Student: The target is an Sm domain-containing protein from Entamoeba: MSKLSWHATASLLEDVDWPFYVVVTYGHGYQYFSGILRTFDKYGNISLSDCQEHIYFNGFQAHKPLGKVLTVFGDSVAMCGRYDKTKSKNIPEKPFAELEREYKKSVTF

The starting nanobody is: EVQLVESGGGLVQTGDSLRLSCAASGSLDFVLEMAWFRQAPGKQRELVARVFFGGSTDYADFAKVRFTISRDTAKQTVYLQMSSLRPEDTAVYYCAVKAIYYQYWGQGTQVTVSS

Computed backbone of the complex, before any changes:
């Protein structure tokens, strides 16, 4: 194993038990999750507790608690890092089901 | 404040090519995708093409053969190469960028294809 794997692991160790966010992609769509970073492995798979799913669409945001530990496959991660809720504080809220319906039928992003 | 600026539109004839460009006039946050949309008179805005953060692309059926999306991430710029233009391609073409929290739209550039 190269020292590169150790440095990456050490970076994630600093984030364990902190608020964390992850943006995942499945083909042409995105999902946004926040939670507390609990575990990670050498393949970049991570687990989050106290998770929420987020939608950011058409100038609105929405949030839905997931209720369970979320495991995210490392190959699907577009971006992740410490979660800072102040970065979206000025974006108006909508009910999650409403924004989700708008997003799923959208011809825009 | 970030603004997207399109250029390269104009009046051309059937069969011509055009290359549209779109550049951000400020620093964008992390970019998840860049895209081109179009809106013809009396029609709804529709996706033309998009390029994702990893470089993969997605095209509308009408664009798959004749149009190519590309980007220069260092310049925060996205391009649309349009070939074999037809009168039905006449529309205002809009650049769009999806960052993590915000979506940005350009003002549009007119493309008109005469018979």
């Amino acid at each position: 194993m190269s020292k590169l794997s150790w440095h990456a692991t050490a970076s994630l160790l600093e984030d364990v038990d902190w608020p964390f966010y992850v943006v995942v992609t499945y083909g042409h769509g995105y999902q946004y999750f926040s939670g507390i970073l609990r575990t990670f492995d050498k393949y970049g798979n991570i687990s989050l507790s106290d998770c929420q799913e987020h939608i950011y669409f058409n100038g609105f945001q929405a949030h839905k608690p997931l209720g369970k530990v979320l495991t995210v496959f490392g190959d699907s991660v577009a971006m992740c890092g410490r979660y800072d809720k102040t970065k979206s504080k000025n974006i108006p809220e909508k009910p999650f089901a409403e924004l989700e319906r708008e997003y799923k039928k959208s011809v825009t992003f | 404040e970030v603004q997207l600026v399109e250029s390269g539109g104009g009046l051309v004839q059937t069969g011509d090519s055009l290359r549209l460009s779109c550049a951000a006039s400020g620093s964008l946050d992390f970019v998840l995708e860049m895209a081109w949309f179009r809106q013809a008179p009396g029609k709804q805005r529709e996706l033309v093409a998009r390029v994702f953060f990893g470089g993969s692309t997605d095209y509308a059926d009408f664009a798959k053969v004749r149009f190519t999306i590309s980007r220069d991430t260092a310049k925060q710029t996205v391009y649309l190469q349009m070939s074999s233009l037809r009168p039905e391609d006449t529309a205002v073409y809009y650049c769009a960028v999806k960052a993590i929290y915000y979506q940005y739209w350009g003002q549009g550039t007119q493309v008109t294809v005469s018979s």

Tutor: All structures and binding changes here are computed rather than measured, reflecting how a prediction model rates each variant's interface.

Student: Numbering sequentially along each chain, how does the nanobody substitution Y101V fare?

Tutor: It ranks lower than the starting design, which remains our reference, the best so far. Y101, in CDR3, lies against the target's Y56, K87 and S88. With valine, the model cannot place the binder reliably. A short, branched side chain probably cannot cover the surface that the ring does.

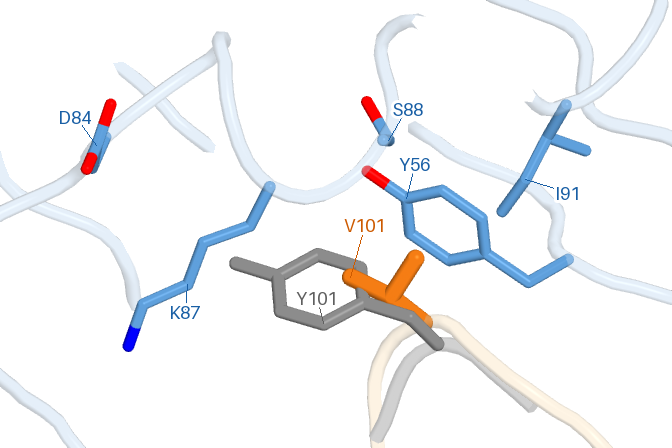
Y101V near target Y56, K87 and S88, with the old side chain gray, the new one orange and target residues blue. In every panel, a dashed line is a polar contact in that particular model; some don't hold up in repeat predictions, and the text doesn't count them.

Student: What about L32V, in CDR1?

Tutor: It ranks about level, so the reference stays. Binder L32 touches target Y30 and Y32, and its backbone hydrogen-bonds to Y30. Valine keeps only the packing against Y30, which binder F52 stops touching. The model seems to tolerate those losses.

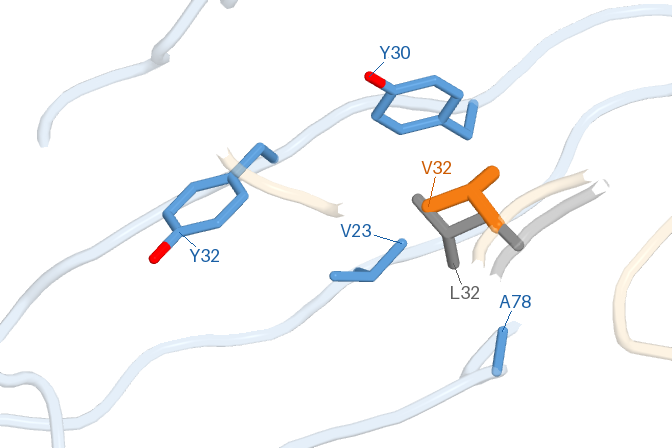
L32V beside target V23, Y30, Y32 and A78.

Student: And E33D together with Y102N?

Tutor: That candidate ranks lower. In the reference, E33 of CDR1 grazes target Y30 and F109, while Y102 of CDR3 rests on target I91. The new pose is too uncertain to read, and this pair alone cannot show which substitution is responsible.

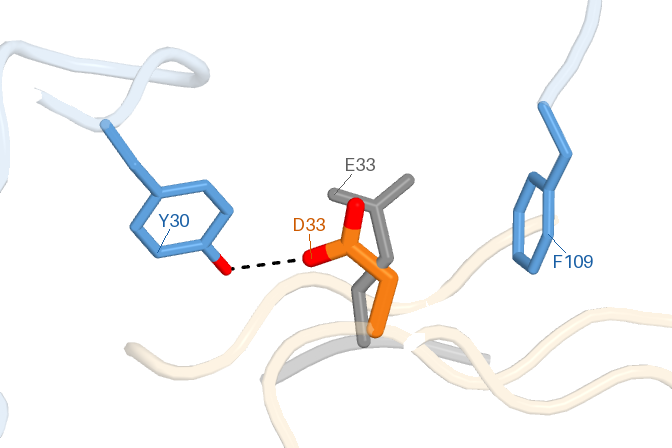
E33D with target Y30 and F109.

Student: What does Y101N do?

Tutor: It ranks far lower, with no dependable pose. Asparagine is small and polar, so it is probably a poor replacement for a ring lying against target Y56 and K87.

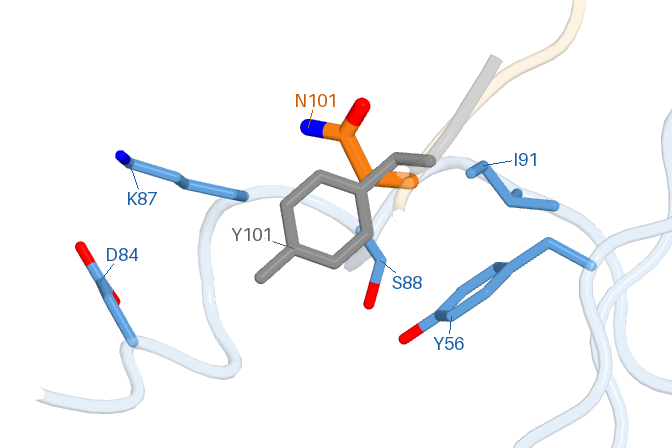
Y101N among target Y56, D84, K87, S88 and I91.

Student: Histidine has a ring. How does Y101H compare?

Tutor: It also ranks lower, and the binder's placement is again uncertain. Histidine's ring is smaller and more polar than tyrosine's, which suggests that aromatic character alone is not enough beside target Y56, K87 and S88.

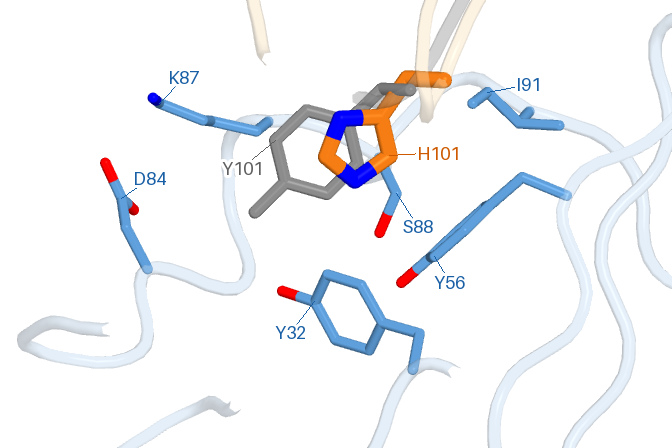
Y101H near target Y32, Y56, K87 and S88.

Student: What happens with L32I and E33M?

Tutor: The ranking is essentially unchanged, and the reference stands. I32 trades leucine's contacts with target Y30 and Y32 for V23, while nonpolar M33 settles against target F109. Binder R50 and D58 gain hydrogen bonds to target H28, and I100 reaches target Y56. However, binder A35 loses F109 and F52 loses Y30, so the gains and losses may cancel.

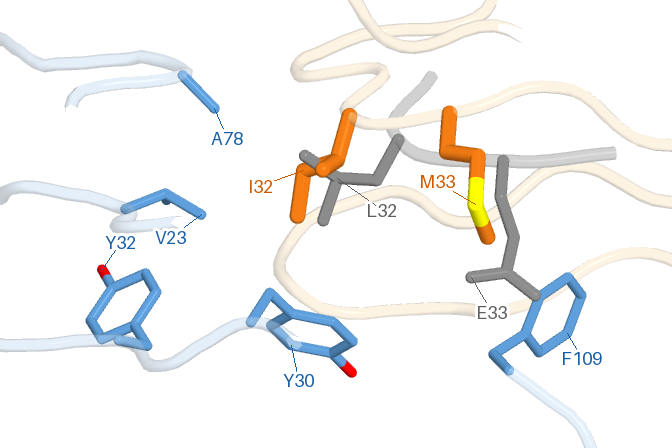
L32I and E33M with target V23, Y30, Y32 and F109.

Student: How about Y101R?

Tutor: This candidate ranks far lower and has no trustworthy pose. Arginine replaces the ring with a flexible, positively charged chain near target K87. Lost packing and charge repulsion are both plausible causes.

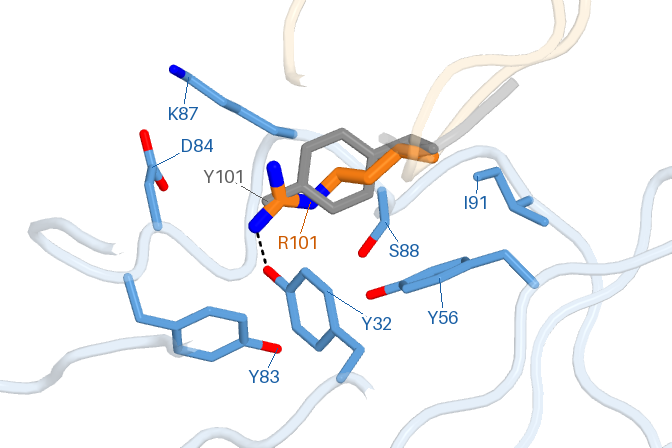
Y101R near target Y56, D84, K87 and S88.

Student: And E33D paired with Q103E?

Tutor: It ranks higher and becomes the reference. The shorter D33 hydrogen-bonds to target Y30 and packs against Y30 and F109, which glutamate only brushed. In CDR3, E103 retains glutamine's packing with target F57 and F109 and its hydrogen bond to the backbone of N58, but loses those to Y56 and G59. Binder F30 gains target K87 and I100 gains Y56, while L32 loses its backbone bond to Y30. A better fit at 33 is plausible, but neither substitution is tested alone.

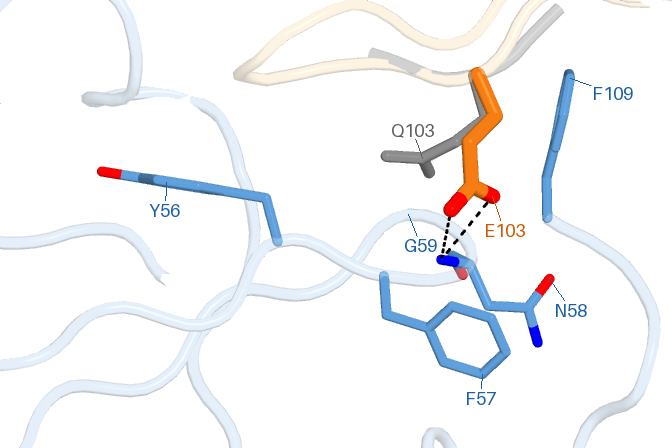
Q103E beside target Y56, F57, N58, G59 and F109.

Student: On that background, what does Y101M do?

Tutor: It ranks lower. Methionine keeps tyrosine's contacts with target Y56, K87 and S88, and even adds I91. Elsewhere, binder F30 loses target K87, L32 loses V23 and D58 loses H28. A flexible chain may reach the same residues without seating the binder as well as a broad, rigid ring.

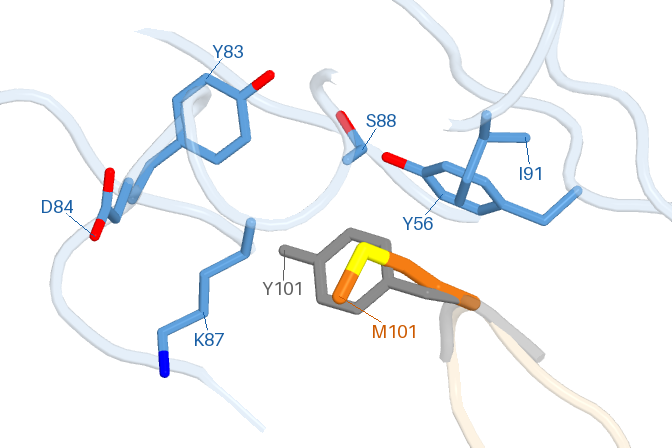
Y101M among target Y56, K87, S88 and I91.

Student: What about I100S with Y102F?

Tutor: The pair ranks far lower, and the model finds no convincing pose. Binder I100, in CDR3, sits in a hydrophobic patch of target Y21, V23, Y32, Y56 and M79, which small, polar serine would probably fill poorly. Y102F removes a hydroxyl from the ring touching target I91. I suspect the serine, but the effects are not separated.

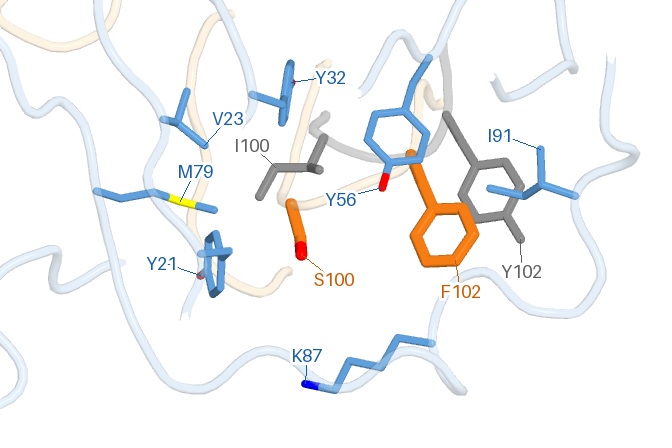
I100S and Y102F with target Y21, V23, Y32, Y56, M79 and I91.

Student: And I100V with Y102H?

Tutor: That too ranks far lower. Valine, one carbon smaller, keeps target Y21, V23 and Y32 but loses Y56 and M79. H102 still touches target I91 and adds a hydrogen bond to the backbone of K87. Binder L32 gains M79, while F30 loses K87 and D58 loses H28. Underfilling the patch could explain the drop, though histidine may contribute.

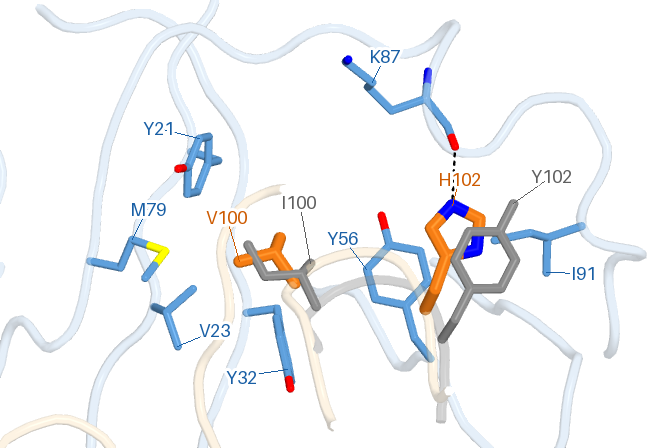
I100V and Y102H with target Y21, V23, Y32, Y56, M79, K87 and I91.

Student: How do F30L and D58E fare together?

Tutor: They rank about the same as the reference and are not carried forward. In CDR1, leucine keeps F30's contact with target M79 but loses K87. In CDR2, E58 gives up aspartate's contact with target H28 and finds no lasting partner. Binder Y101 gains target I91. Neither lost contact appears essential.

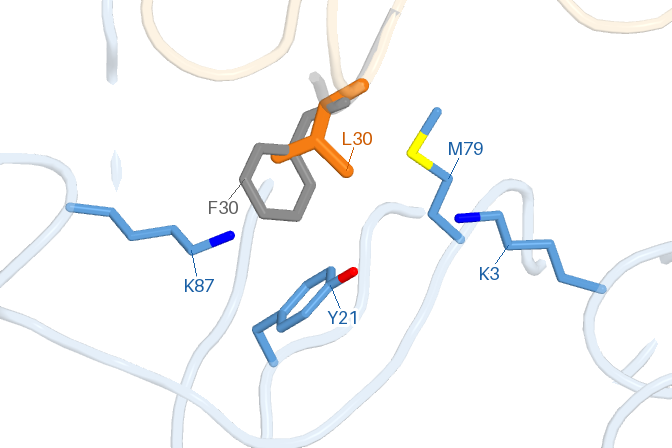
F30L near target Y21, M79 and K87.

Student: What does F53V do in CDR2?

Tutor: It ranks higher, giving us a new reference. F53 touches target Y30, A78 and M79, with a backbone hydrogen bond to Y30, whereas valine keeps only A78. Binder L32 now reaches M79, while D58 loses H28 and E103 loses its bond to N58. Perhaps a smaller side chain lets CDR1 settle, but the contacts do not clearly explain the gain.

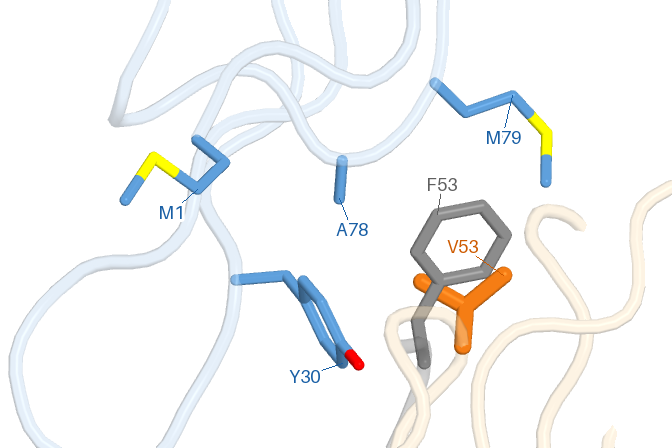
F53V beside target Y30, A78 and M79.

Student: And its neighbor, F52D?

Tutor: This candidate ranks higher and takes over as the reference. Both phenylalanine and aspartate only skim target Y30. Binder Y101 gains target I91, and framework residue F37 loses target T108. A charged side chain may suit this marginal position better than a large nonpolar ring, though the direct contacts offer no explanation.

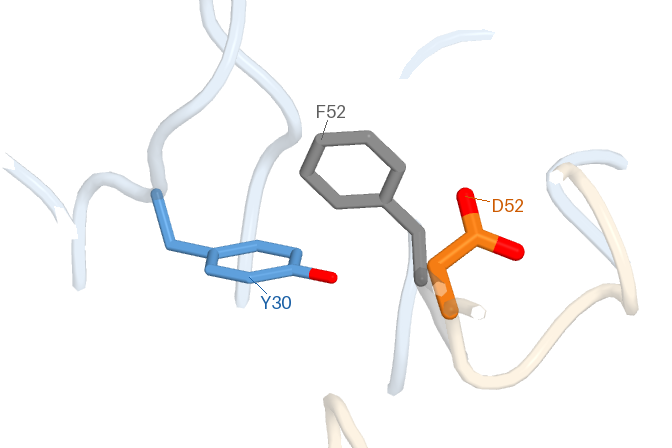
F52D with target Y30.

Student: What about A99L, in CDR3?

Tutor: It ranks far lower. Alanine and leucine both make only glancing contact with target Y32, and binder F30 loses target Y21. That hardly accounts for so large a drop. The extra bulk might disturb the loop that presents I100 and Y101.

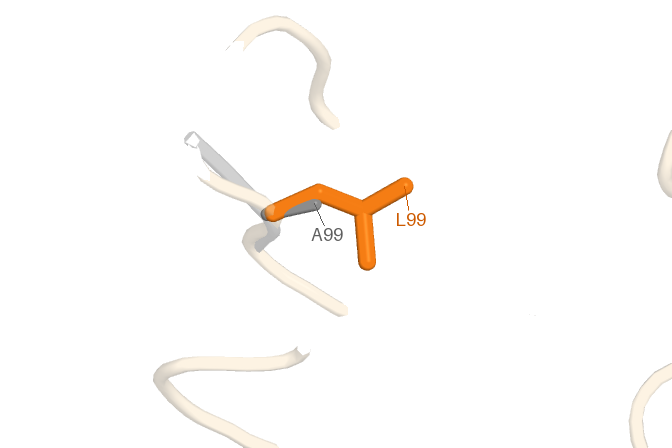
A99L, with no target residue close enough to be drawn.

Student: How does Y102N do on its own?

Tutor: It ranks lower, so the reference holds. Tyrosine leans on target I91, while asparagine makes no stable contact, probably because it is too short and polar. This may also account for the earlier drop when it accompanied E33D.

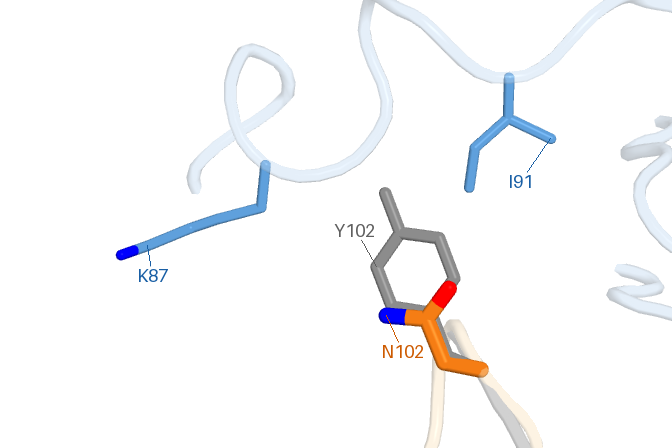
Y102N near target K87 and I91.

Student: Which design is best overall?

Tutor: The one carrying E33D, F52D, F53V and Q103E. It ranks far higher than the start, and its predicted interface is moderately confident. Its sequence is: EVQLVESGGGLVQTGDSLRLSCAASGSLDFVLDMAWFRQAPGKQRELVARVDVGGSTDYADFAKVRFTISRDTAKQTVYLQMSSLRPEDTAVYYCAVKAIYYEYWGQGTQVTVSS

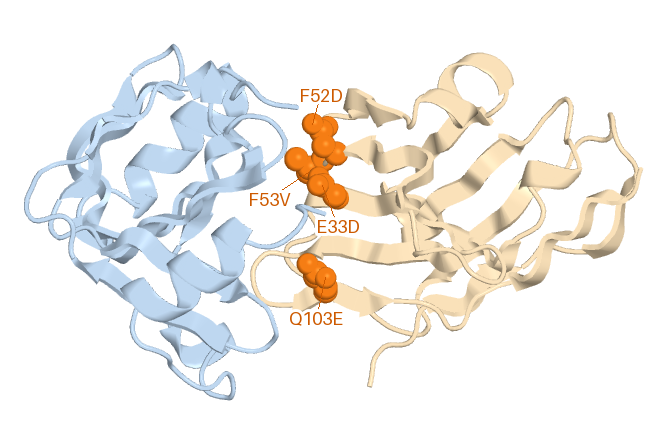
The final complex, with the target pale blue, the binder pale orange and side chains that differ from the start as orange spheres.

Student: So what does this target want from a binder?

Tutor: The predictions favor a hydrophobic and aromatic CDR3. Binder I100 fills the patch of target Y21, V23, Y32, Y56 and M79. Y101 covers target Y56, K87, S88 and I91, and outranks every replacement tried, while Y102 also rests on I91.

Around that core, nonpolar binder residues 30 and 32 meet target M79 and its surroundings, with some freedom of shape. Binder D33 hydrogen-bonds to target Y30 and joins A35, F37, A96 and K98 around target F109, though its benefit is seen only together with E103. In CDR2, aspartate at 52 and valine at 53 are preferred to phenylalanine.

The predictions argue against replacing Y101, adding bulk at 99 or putting a small polar residue at 102. Shrinking I100 also looks risky, though that evidence comes only from paired substitutions.